# Tuning a helical minibinder against E. coli YrhB

The starting design is an 83-residue minibinder that lays helices 1 and 4 across the strands and flanking helices of YrhB, an uncharacterized *Escherichia coli* protein.

Target: MITYHDAFAKANHYLDDADLPVVITLHGRFSQGWYFCFEAREFLETGDEAARLAGNAPFIIDKDSGEIHSLGTAKPLEEYLQDYEIKKATFGLP

Starting binder: MKFLREYAERAIRSLAESLPESEERDRILRVAREAIGNEEFSIEEFEREFDRELEKISDDEVRFMLEQLAIQLKYFLRYRERQ

Folding the sequences together gives this model.
């Protein structure tokens, strides 16, 4: 099981490959690990809506495997987290 | 400004839900909420007051999470002061 500090470092490393500078905007715990949202640094610095990212799906890091899983942008983050929790509980051993 | 304020407010709420309940948590998150909600609350006042409360938190993981929150909130505060 990895720590939040290690997860955050991994999340930043994962985001370092982006075509433009991005910054984690939301992060926190859920039952299976940690979630992260991100945004263009230019947008956060300027407020210019034209700089906002499109299709920047949130991702999670699983507390047990340390693996990164991208979610989606079609529904609220909370619903994606719940889906992940259900899938892991259903296909994992009780 | 609307989107930047929204990001700041969401960041505070998200972190509050992720941290263990404590008086220390409540005090530092109150500093954060006051800084976001009061246009006369300068970024320098935020840094001073937030750091003061942060020094009282002994859990290294909690401290790290709050340090990242401060970085995110400062994007909004810097933007607001330029306006």

On helix 1, Phe3, Leu4 and Tyr7 gather around target Phe43, while Ser14 and Ser18 meet the strand bearing target His27 and Arg29. Helix 4 stretches from target Tyr4 and Phe8 to target Gly47. All structures and effects here come from computation, not from experiment. Mutations are always in the binder, and target residues are marked as such.

## Trial 1: Positions 5 and 61

The mutations are arginine 5 to glutamate and glutamate 61 to aspartate. Arg5 has no lasting target contact, whereas Glu61 rests on target Tyr4, hydrogen-bonds to its backbone and forms a salt bridge with target Arg29.

Predicted affinity is lower, so both are dropped. The shorter Asp61 only grazes target Thr3 and His5. Lost reach may matter, but so may the charge reversal at position 5.

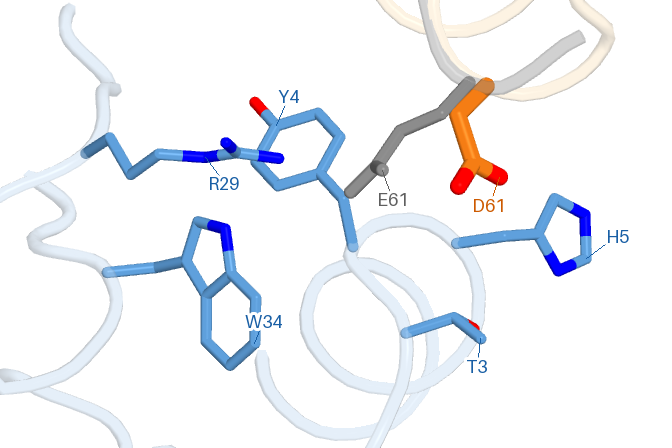
Glutamate 61 (gray) to aspartate (orange), with target residues including Tyr4 and Arg29 in blue. Throughout, dashed lines are the polar contacts of just the one model drawn; the text counts only contacts that most of the models share.

## Trial 2: Position 79

Tyrosine 79 to threonine replaces a helix 4 ring lying against target Thr46 and Gly47.

This lowers predicted affinity, and Tyr79 stays. Thr79 hydrogen-bonds to the backbone of target Leu44 and Glu45, which apparently cannot make up for the surface the ring covers.

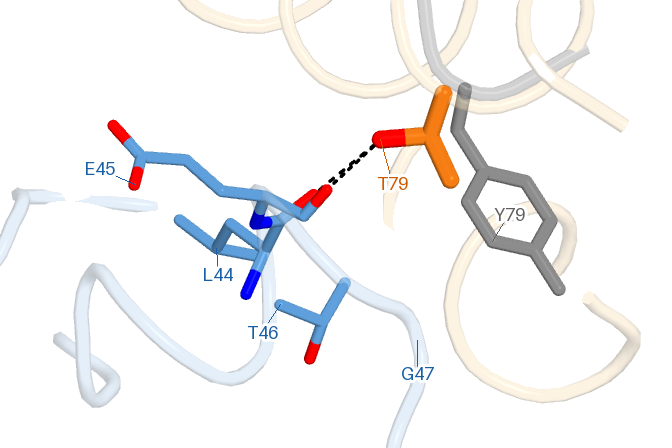
Tyrosine 79 to threonine, beside target Leu44 through Gly47.

## Trial 3: Positions 14 and 15

Serine 14 to alanine comes with leucine 15 to methionine. Ser14 hydrogen-bonds to target Tyr35 and the backbone of target His27, a residue Leu15 just brushes.

Predicted affinity is slightly higher, and this becomes the parent sequence. Ala14 sits against target Leu26, while Met15 remains peripheral. Burying a hydroxyl means stripping off water, a cost serine's bonds may not repay, though this pair cannot assign credit.

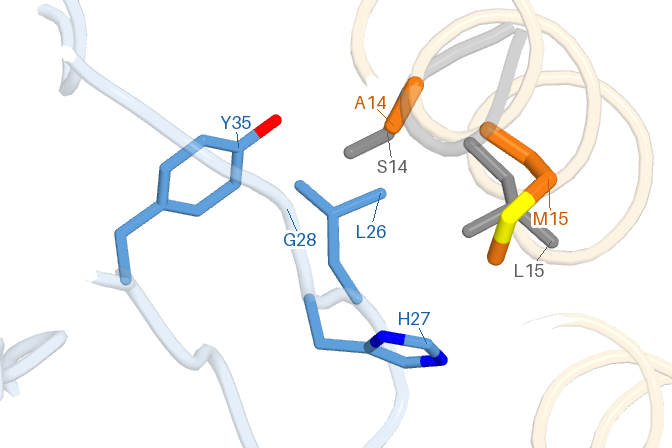
Serine 14 to alanine and leucine 15 to methionine, near target Leu26, His27 and Tyr35.

## Trial 4: Position 14

Alanine 14 to serine returns the hydroxyl to the residue touching target Leu26, keeping Met15.

The result is slightly lower predicted affinity, so Ala14 remains. Serine regains both hydrogen bonds and still touches target Leu26. This isolates a small preference for alanine, consistent with a cost for burying the hydroxyl.

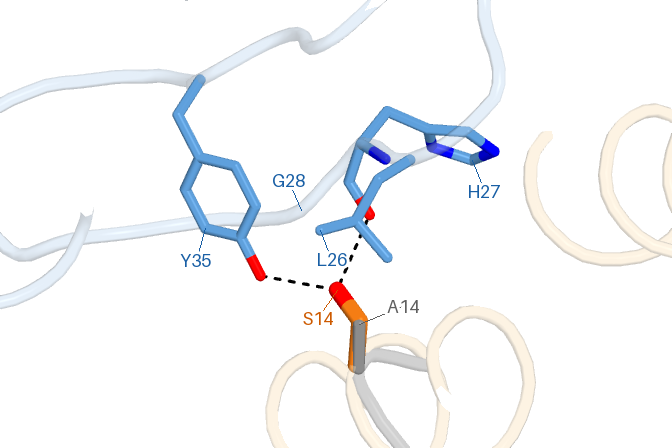
Alanine 14 to serine, with target Leu26, His27 and Tyr35.

## Trial 5: Position 61

Glutamate 61 to aspartate now appears alone. In this parent sequence, Glu61 simply leans on target Tyr4.

Predicted affinity is about the same, and Glu61 is retained. Asp61 makes only glancing contacts. That casts suspicion on the position 5 mutation in trial 1, although Glu61 there also has a salt bridge to lose.

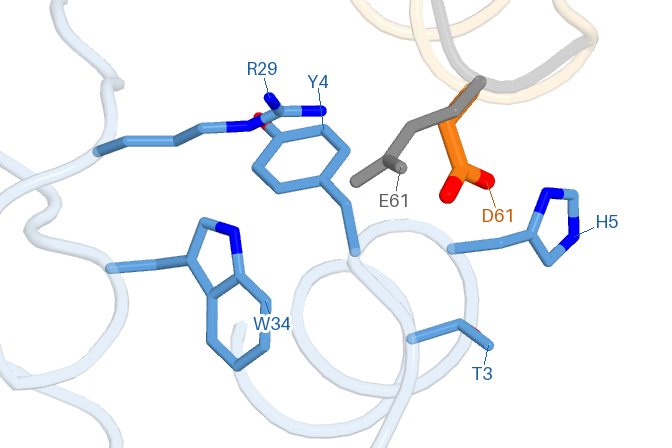
Glutamate 61 to aspartate, near target Thr3, Tyr4, His5 and Arg29.

## Trial 6: Position 18

Serine 18 to threonine adds a methyl group to a residue that touches target Arg29 and hydrogen-bonds to its backbone.

Predicted affinity is higher, and Thr18 joins the parent sequence. It keeps the hydrogen bond and fits against target Gly28. Glycine has no side chain, so it plausibly leaves room for the methyl to fill.

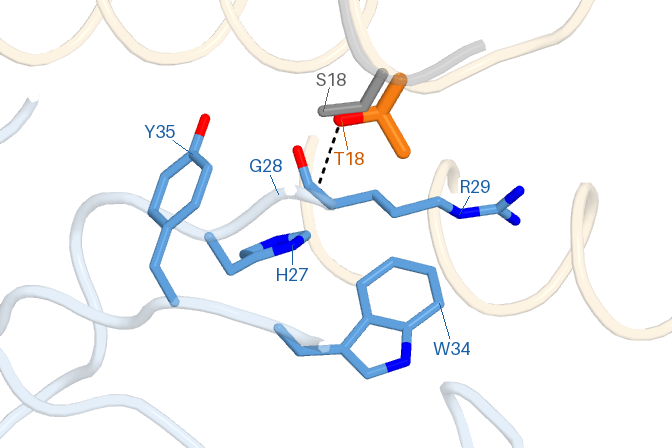
Serine 18 to threonine, beside target Gly28 and Arg29.

## Trial 7: Positions 14 and 61

Alanine 14 to valine is paired with glutamate 61 to threonine. Ala14 touches target Leu26, and Glu61 contacts target Tyr4, hydrogen-bonding to its backbone.

Predicted affinity is far lower, and neither is kept. Both new residues touch the same partners, but that hydrogen bond disappears, as does the one from Tyr7 to target Glu39. Valine may crowd the strand, and both β-branched residues may strain their helices; the effects cannot be separated.

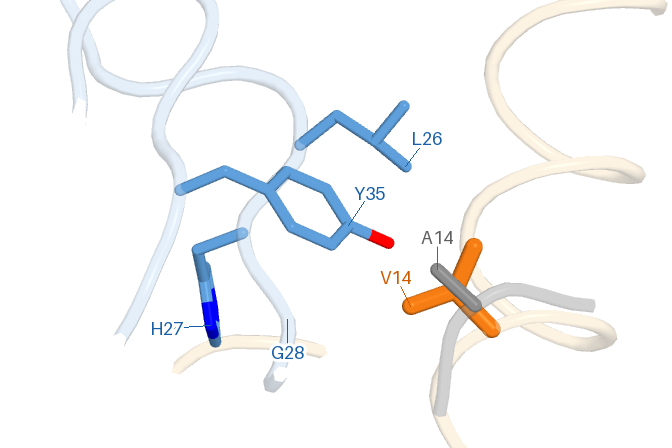
Alanine 14 to valine, with target Leu26, His27 and Tyr35.

## Trial 8: Position 7

Tyrosine 7 to isoleucine removes a side chain that hydrogen-bonds to target Glu39 and lies against target Phe43 and Leu44.

Predicted affinity hardly moves, so Tyr7 stays. Ile7 meets target Thr25 instead, and contacts shift elsewhere, perhaps offsetting the loss.

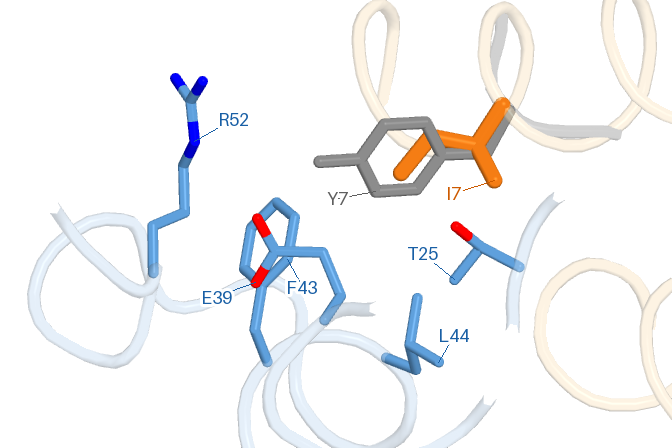
Tyrosine 7 to isoleucine, among target Thr25, Glu39, Phe43 and Leu44.

## Trial 9: Position 72

Glutamine 72 to leucine alters a helix 4 residue that touches target Thr25 and hydrogen-bonds to the backbone of target Ile24.

With predicted affinity essentially unchanged, the parent sequence stands. Leu72 keeps the contact with target Thr25 without the hydrogen bond, suggesting that the bond adds little.

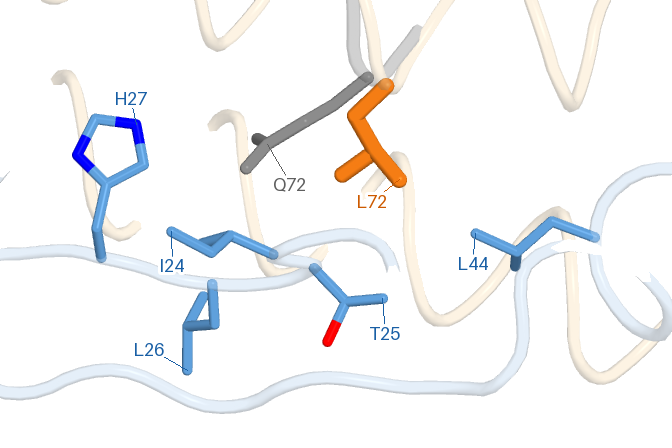
Glutamine 72 to leucine, beside target Ile24 and Thr25.

## Trial 10: Position 62

Valine 62 to aspartate puts a charge at a helix 4 position with no persistent target contact.

Predicted affinity is higher, and Asp62 is carried forward. Both it and Glu61 now form salt bridges with target Arg29. This charge pairing likely outweighs the few hydrogen bonds to the target backbone lost elsewhere.

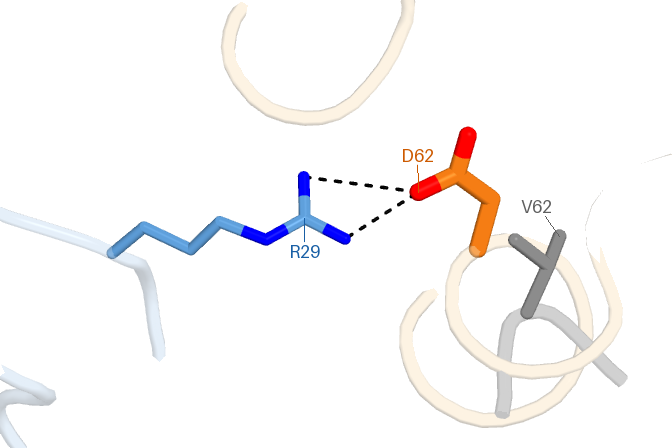
Valine 62 to aspartate, with target Arg29.

## Trial 11: Positions 68 and 69

Glutamine 68 to methionine accompanies leucine 69 to serine, midway along helix 4. Gln68 contacts target Phe8 and His27, while Leu69 covers target Leu26 and His27.

The pair gives much lower predicted affinity and is discarded. Met68 keeps the same partners, whereas Ser69 trades nonpolar contact for hydrogen bonds to target His27. Losing leucine's bulk is a plausible cause, but neither mutation is tested alone.

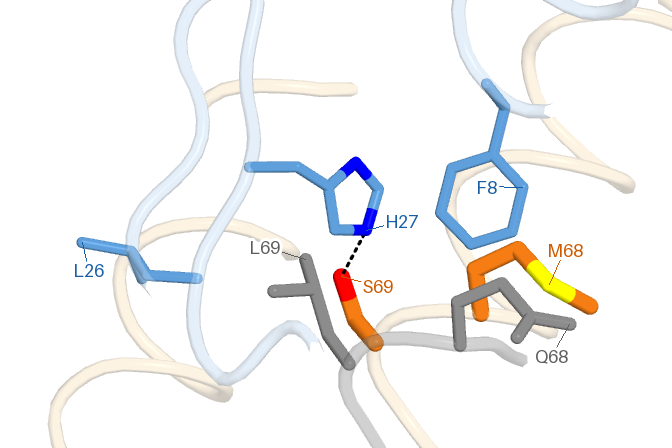
Glutamine 68 to methionine and leucine 69 to serine, near target Phe8, Leu26 and His27.

## Trial 12: Position 72

Glutamine 72 to leucine returns, now in a parent sequence where Gln72 touches only target Thr25.

Predicted affinity stays level, and Gln72 remains. Leucine makes the same contact, so the site seems to accept either a polar or a nonpolar residue of this size.

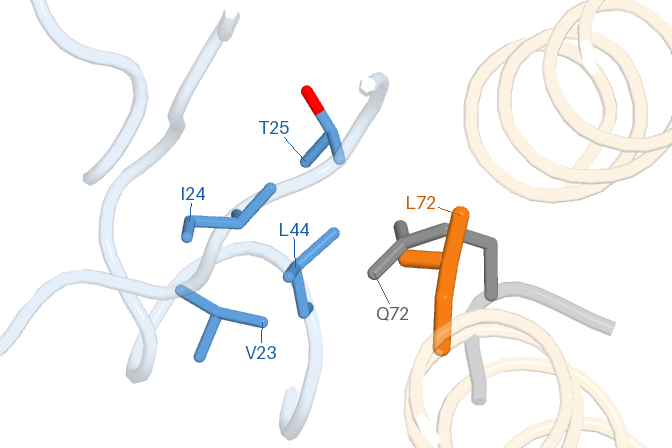
Glutamine 72 to leucine, near target Val23, Thr25 and Leu44.

## Trial 13: Positions 14 and 18

Alanine 14 to serine and threonine 18 to serine restore two starting residues. Here Ala14 skims target Leu26, His27 and Tyr35, and the Thr18 backbone hydrogen-bonds to target Arg29.

Predicted affinity is probably lower, so the parent sequence is retained. The serines add hydrogen bonds to target His27, Tyr35 and Arg29, so these contacts do not explain the result, though its direction agrees with trials 4 and 6.

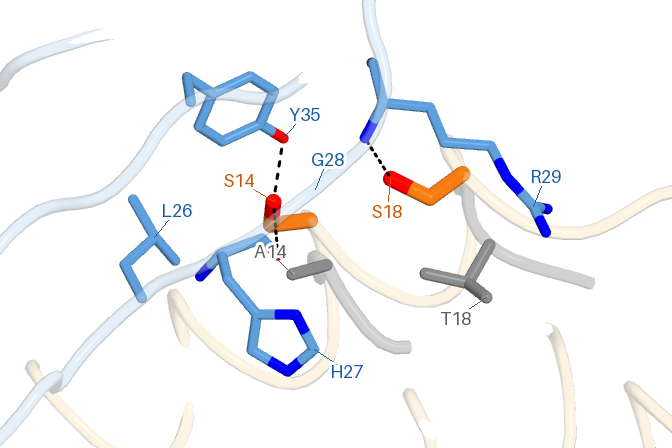
Alanine 14 to serine and threonine 18 to serine, along target Leu26 through Arg29 and Tyr35.

## Trial 14: Position 3

Phenylalanine 3 to alanine removes a ring nestled against target Phe43, Glu49 and Arg52.

Little changes in predicted affinity, and Phe3 is kept. Ala3 scarcely reaches those residues, so the ring may contribute less than its contacts suggest.

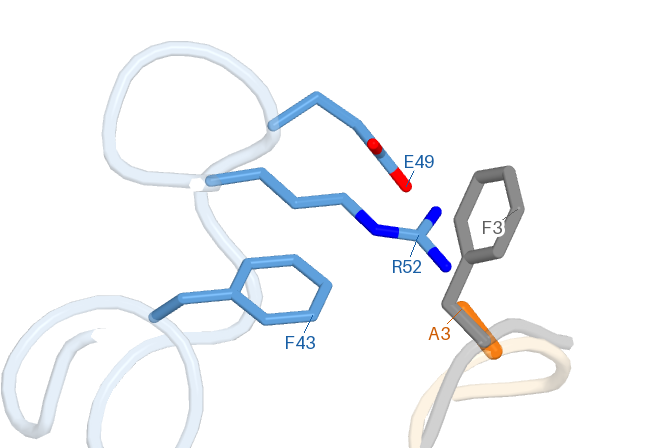
Phenylalanine 3 to alanine, with target Phe43, Glu49 and Arg52.

## What YrhB wants from a binder

The best design, from trial 10, is: MKFLREYAERAIRAMAETLPESEERDRILRVAREAIGNEEFSIEEFEREFDRELEKISDDEDRFMLEQLAIQLKYFLRYRERQ

It carries Ala14, Met15, Thr18 and Asp62. Its predicted affinity is far higher than the starting design's, and its interface is modelled with confidence.

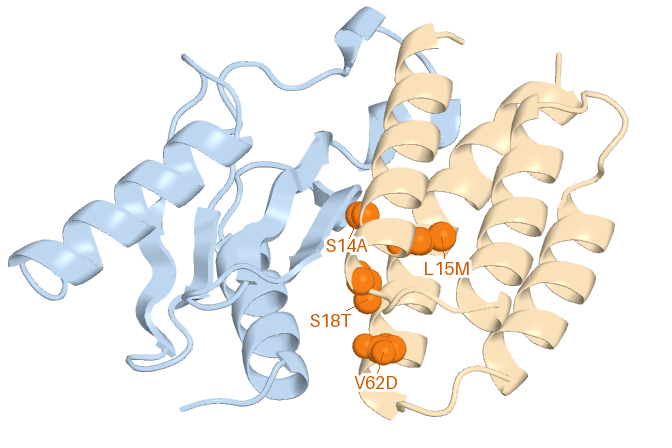
The final complex, with the target pale blue, the binder pale orange and the mutated side chains as orange spheres.

The predictions favor a close fit along target Leu26 through Arg29: a small, nonpolar alanine at binder position 14, threonine at 18, and aspartate at 62 joining Glu61 against target Arg29. They also favor keeping the Tyr79 ring over target Thr46 and Gly47 and, less certainly, a bulky hydrophobic residue at 69. Phe64, Met65 and Tyr75 line the modelled interface but are untested, while positions 3, 7 and 72 tolerate the substitutions tried.

The predictions disfavor combining Val14 with Thr61, Met68 with Ser69, or Glu5 with Asp61. They also argue against adopting small polar residues just to gain hydrogen bonds, as with Ser14 or Thr79.